Nanobody design against a DUF503 domain-containing protein

The target is a DUF503 domain-containing protein from unclassified Candidatus Aminicenantes. Its site centers on a strand near the end of the chain and a neighboring helix.

Target sequence: MVIGLLLLDLHLPYARSLKDKRRELNRIRDRVRKKFNAAYAELDFQETWQRSRIGIVTLNNQRSMVEAQLQAVLRDVEQSFNGETVVADLLYY

Starting nanobody (VHH) binder: DVQLQASGGGSVQAGGSLRLSCVASQNIADFRGLGWYRQVPGSQRERVALIADGSTIYAGSVEGRFTISRDNAKNSIYLQMNNLKPEDSAVYYCRAGDDNGYWGQGTQVTVSS

Numbering runs sequentially along each chain and follows no antibody scheme. All structures and outcomes here are computed, not measured. Each variant changes the working design, the best binder so far, and is compared with it.

1. Problem: What does S55T do in CDR2? Solution: It is predicted to destabilize the complex greatly. Binder Ser55 hydrogen-bonds to target Arg63, but with threonine the binder cannot be placed reliably. The added methyl group may fit poorly, though no contacts confirm this.

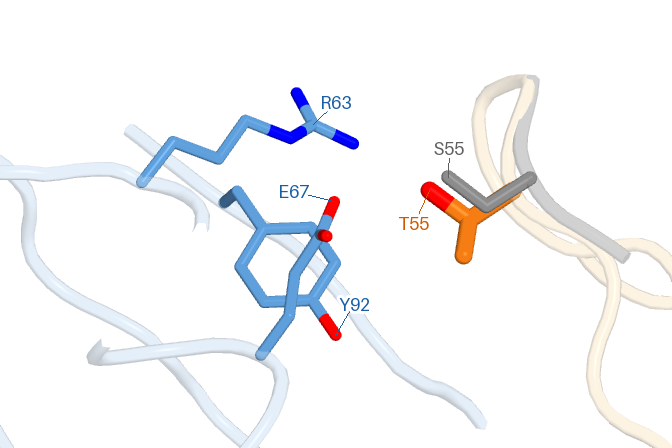
S55T overlaid on the earlier pose, with the old side chain gray, the new one orange and target Arg63, Glu67 and Tyr92 blue. Here and below, any dashes link polar atoms that lie close in one sampled model; some don't hold up in repeat predictions, and the text doesn't count them.

2. Problem: How does D99R in CDR3 fare? Solution: Predicted affinity increases, and this becomes the working design. Binder residue 99 keeps its backbone hydrogen bond to target Arg53, now with like charges close together, while binder Ser55 loses its bond to target Arg63. These contacts do not explain the gain.

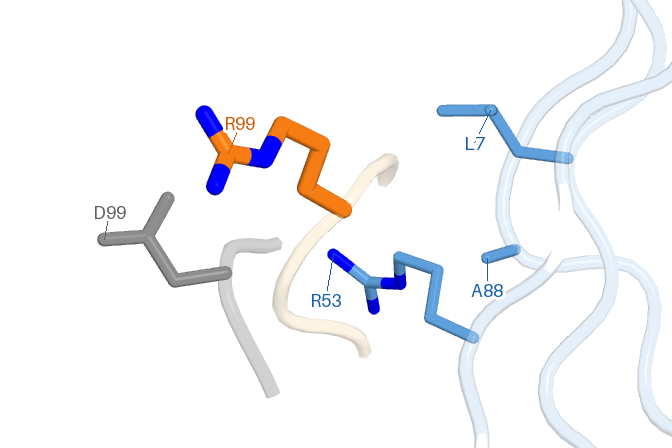
D99R beside target Leu7, Arg53 and Ala88.

3. Problem: What follows from D30G in CDR1? Solution: Predicted affinity is essentially unchanged, and the change is not kept. Neither residue makes lasting contact with the target, which probably explains the indifference.

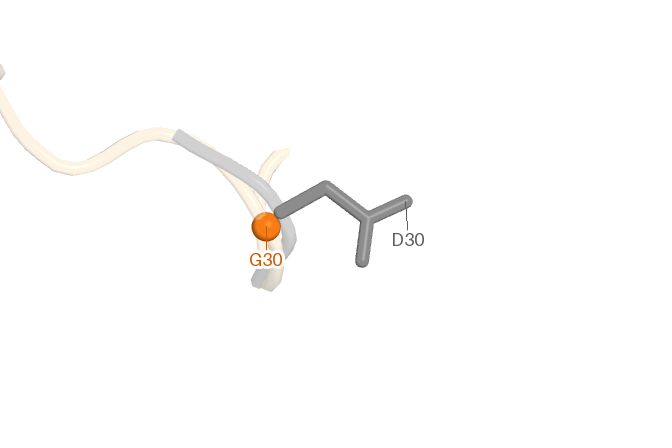
D30G, with no target residue near enough to draw.

4. Problem: What does L50S+Y58K+R95D+R99G do? Solution: It is predicted to impair binding severely. The binder shifts, losing hydrogen bonds from position 58 to target Arg75 and from position 95 to the backbone of target Val87. Its residue 99 now bonds to target Arg51 instead of Arg53. New bonds elsewhere apparently fail to compensate, but no single change can be blamed.

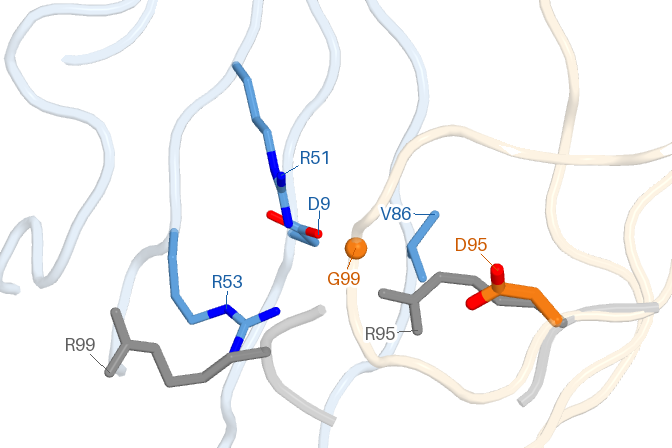
R99G and R95D near target Asp9, Arg51, Arg53 and Val86, with the old binder overlaid on the new pose.

5. Problem: How does R32G in CDR1 affect the complex? Solution: Predicted affinity decreases. Binder Arg32 forms a salt bridge with target Asp89 and rests against Leu91, whereas glycine offers only a backbone hydrogen bond to Asp89. Arginine's charged tip and long stem likely suit this mixed acidic and nonpolar patch.

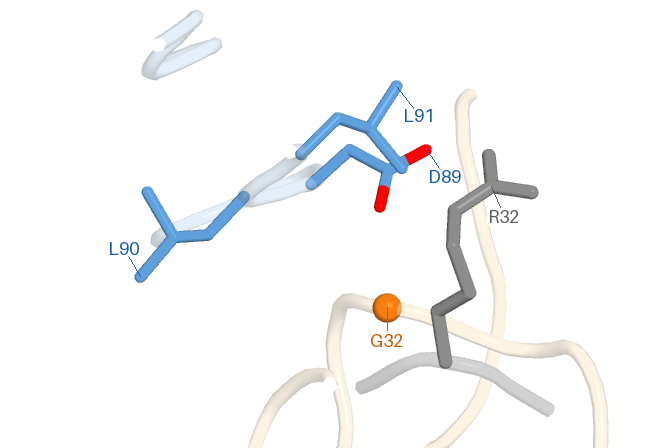
R32G beside target Asp89, Leu90 and Leu91.

6. Problem: What comes of A52I+I57P+Y58H+R95K? Solution: The set is predicted to destabilize the complex strongly. The original residues contact target Leu90, Gln71, Arg75 and the Val86–Val87 pair, respectively, but the variant has no dependable modelled position. Proline may distort the CDR2 backbone, although its effect is not isolated.

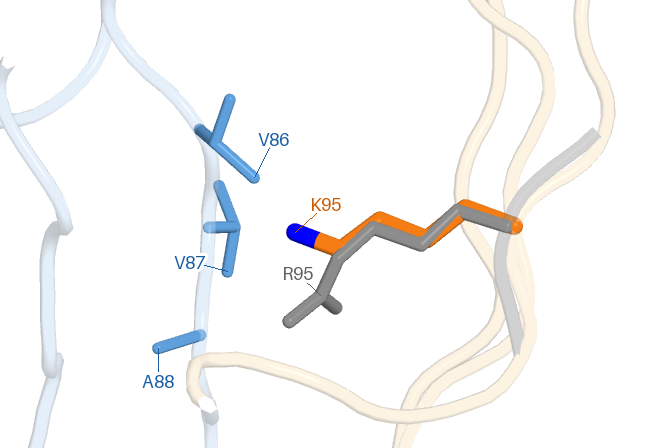
R95K overlaid on the earlier pose, near target Val86, Val87 and Ala88.

7. Problem: How does R32G+Y58R+R95Q+D98S fare? Solution: Predicted affinity decreases sharply. The salt bridge to target Asp89 and the hydrogen bond to target Arg75 disappear. Binder Gln95 still lies against target Val86 but does not bond to the Val87 backbone. Gains, including a salt bridge from binder Arg99 to target Asp44, seem insufficient to offset these losses.

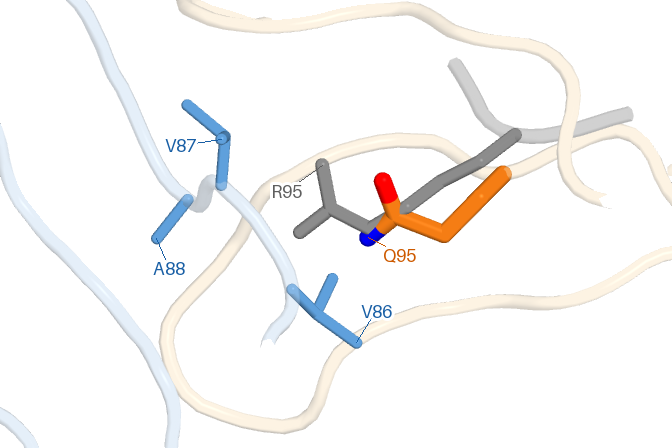
R95Q beside target Val86, Val87 and Ala88.

8. Problem: What does I57S do in CDR2? Solution: This change is predicted to impair binding greatly. Binder Ile57 leans on Gln71 in the target helix, and with serine no trustworthy arrangement emerges. A small polar side chain probably cannot cover the surface that isoleucine does.

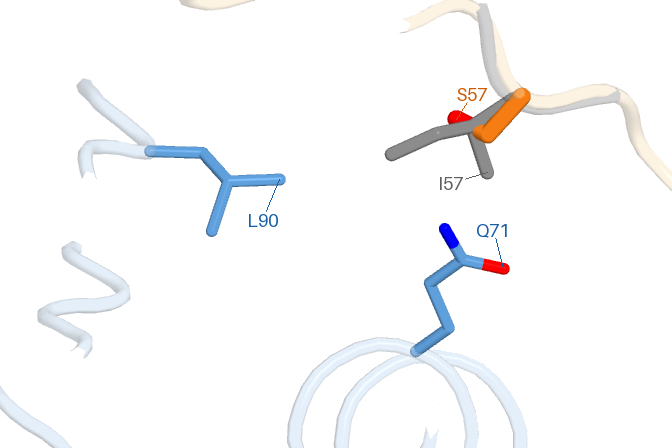
I57S overlaid on the earlier pose, near target Gln71 and Leu90.

9. Problem: What is the effect of R32K+G97H+D98M+R99K? Solution: There is a large decrease in predicted affinity. Binder Lys32 still touches target Asp89 and Leu91 but forms no salt bridge, and binder Lys99 loses hold of target Arg53. The binder's His97 sits against target Ala88, while its Met98 finds no lasting partner. Preserving charge may not preserve arginine's geometry, though the changes cannot be judged separately.

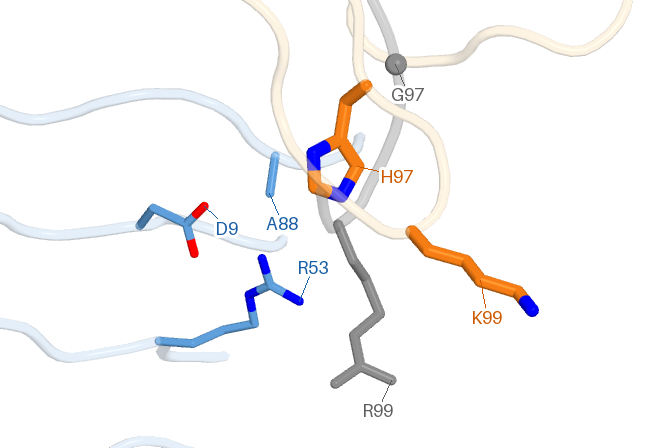
R99K and G97H near target Asp9, Arg53 and Ala88, with the old binder overlaid on the new pose.

10. Problem: What follows from S55D+I57E+G97S+R99D? Solution: The combination is predicted to destabilize the complex severely, leaving the binder's position uncertain. In the working design, Ser55 hydrogen-bonds to target Glu67 and Ile57 meets target Gln71. New acids near Glu67 could be repelled, and the variant also undoes D99R, so several causes are plausible.

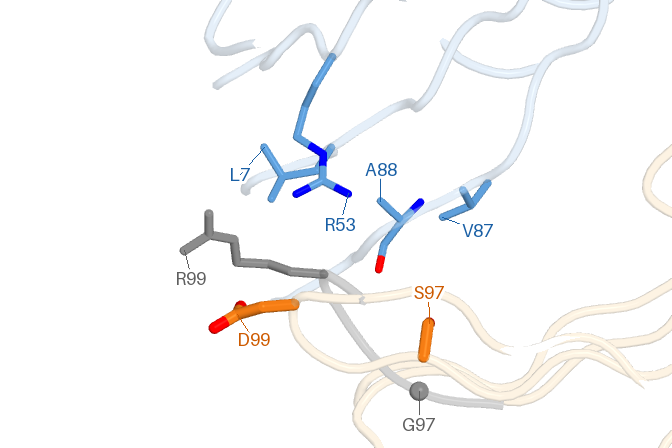
R99D and G97S overlaid on the earlier pose, near target Leu7, Arg53, Val87 and Ala88.

11. Problem: What does G33V do in CDR1? Solution: It is predicted to stabilize the complex and joins the working design. Glycine makes no persistent contact, whereas valine rests against target Asp89. Reaching the strand seems to outweigh a lost hydrogen bond between binder Asp53 and the backbone of target Tyr92.

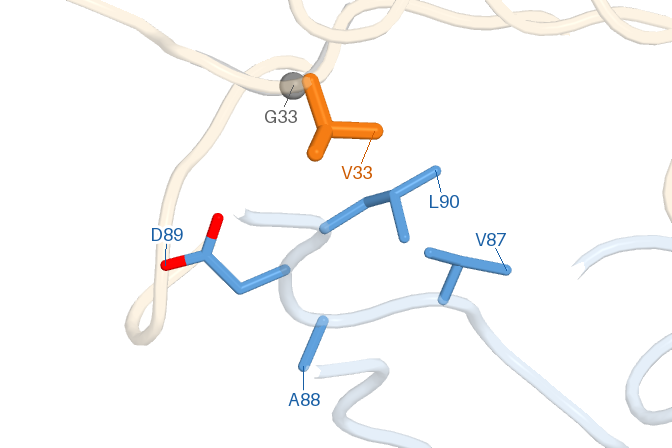
G33V beside target Val87, Ala88, Asp89 and Leu90.

12. Problem: How does R32W fare? Solution: Predicted affinity decreases steeply, and no reliable bound arrangement remains. Tryptophan cannot replace arginine's salt bridge to target Asp89, and its rigid ring may fit badly beside target Leu91. Together with R32G, this suggests that both charge and shape matter here.

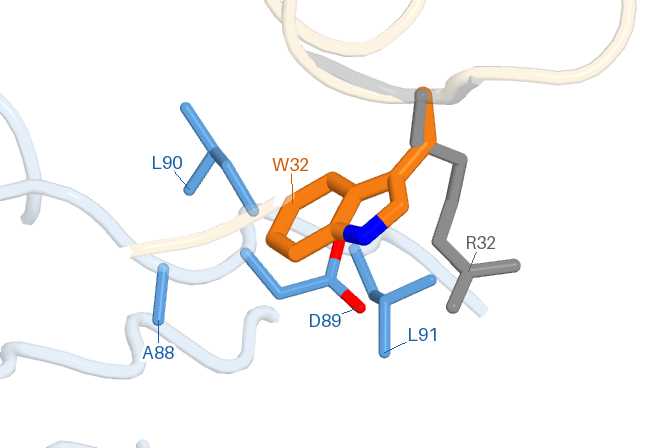
R32W overlaid on the earlier pose, near target Ala88, Asp89, Leu90 and Leu91.

13. Problem: What comes of A52F+T56N+Y58W+R99N? Solution: These changes are predicted to impair binding greatly. Binder Phe52 adds contact with target Val87, binder Asn56 bonds to target Glu67, and binder Trp58 spreads over the helix. However, position 99 gives up target Leu7 and Asp89, and binder Val33 and Arg95 lose packing against the strand. Added helix contact may be a poor trade for those interactions.

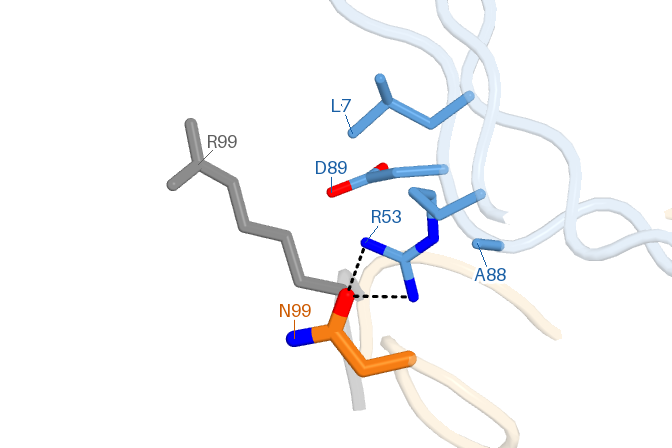
R99N beside target Leu7, Arg53, Ala88 and Asp89.

14. Problem: What is the effect of A52L+D53G+R95Y+G97S? Solution: The set is predicted to improve binding and is carried into the working design. Binder Tyr95 retains arginine's contact with target Val86 and its bond to the Val87 backbone, and adds packing against Val87. Binder Ser97 hydrogen-bonds to the backbone of target Ala88, which glycine only grazes. Binder Leu52 stays on target Leu90, and binder Gly53 keeps a backbone bond to target Arg63 while losing the salt bridge. A closer fit along the strand may explain the gain, but no change earns individual credit.

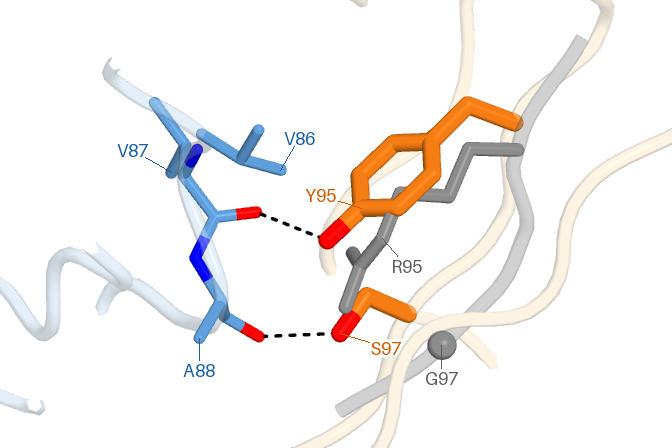
R95Y and G97S beside target Val86, Val87 and Ala88.

15. Problem: How does V33N affect the complex? Solution: Predicted affinity holds about level, so valine stays. Asparagine exchanges packing against target Val87 and Asp89 for a hydrogen bond to Asp89. Either way of reaching the strand appears to serve.

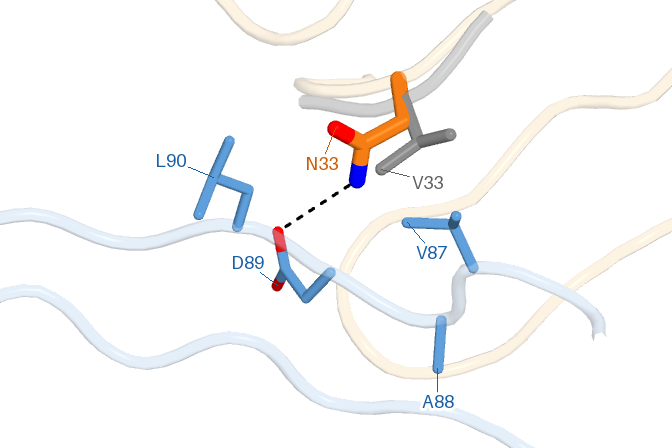
V33N beside target Val87, Ala88, Asp89 and Leu90.

16. Problem: What does G53W do in CDR2? Solution: Predicted binding is about the same, and glycine is retained. Tryptophan replaces the backbone bond to target Arg63 with packing against target Arg63, Leu90 and Tyr92 and a hydrogen bond to the Leu90 backbone. The contacts do not show why this broader coverage brings no gain.

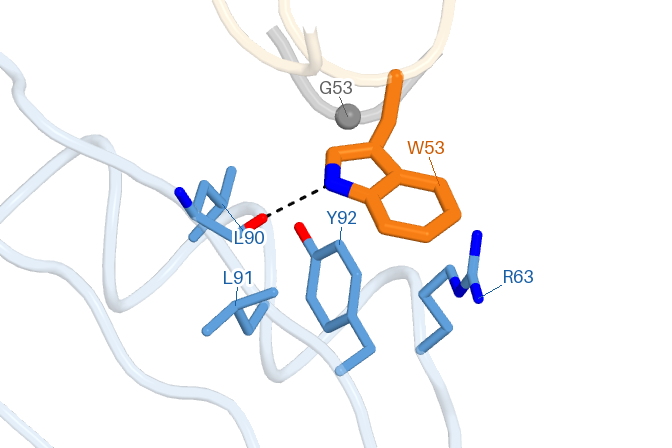
G53W beside target Arg63, Leu90, Leu91 and Tyr92.

The best design overall carries G33V+A52L+D53G+R95Y+G97S+D99R. It is predicted to bind far better than the starting nanobody, with a confidently modelled interface.

Final sequence: DVQLQASGGGSVQAGGSLRLSCVASQNIADFRVLGWYRQVPGSQRERVALILGGSTIYAGSVEGRFTISRDNAKNSIYLQMNNLKPEDSAVYYCYASDRNGYWGQGTQVTVSS

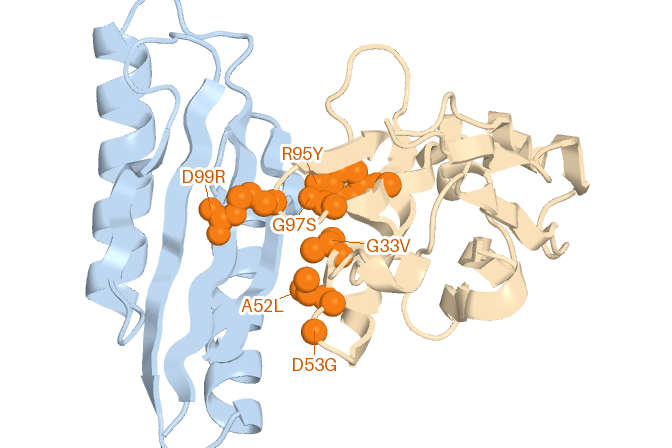
The whole final complex, with the target pale blue, the binder pale orange and side chains that differ from the start as orange spheres.

The predictions favor a binder that follows the target strand from Val86 to Leu91, combining side-chain packing with hydrogen bonds to the target backbone. Single changes support arginine at binder position 32 for target Asp89, valine or asparagine at binder position 33, and arginine over aspartate at 99. Binder Tyr95 and Ser97 supply hydroxyl groups suited to the strand's backbone, and are favored as a set with Leu52 and Gly53. Facing the helix, the predictions favor the binder's small polar Ser55 and nonpolar Ile57. Framework Tyr37 and Trp103 cover target Val86, and framework Arg45 and Arg47 pair with target Glu84 and Glu78, though no variant tests them.

Binder positions 30 and 53 appear tolerant. The predictions argue against glycine or tryptophan at 32, threonine at 55 and serine at 57. Less certainly, they disfavor added acids at 55 and 57, and combinations that sacrifice contacts with the strand, even when new contacts appear elsewhere.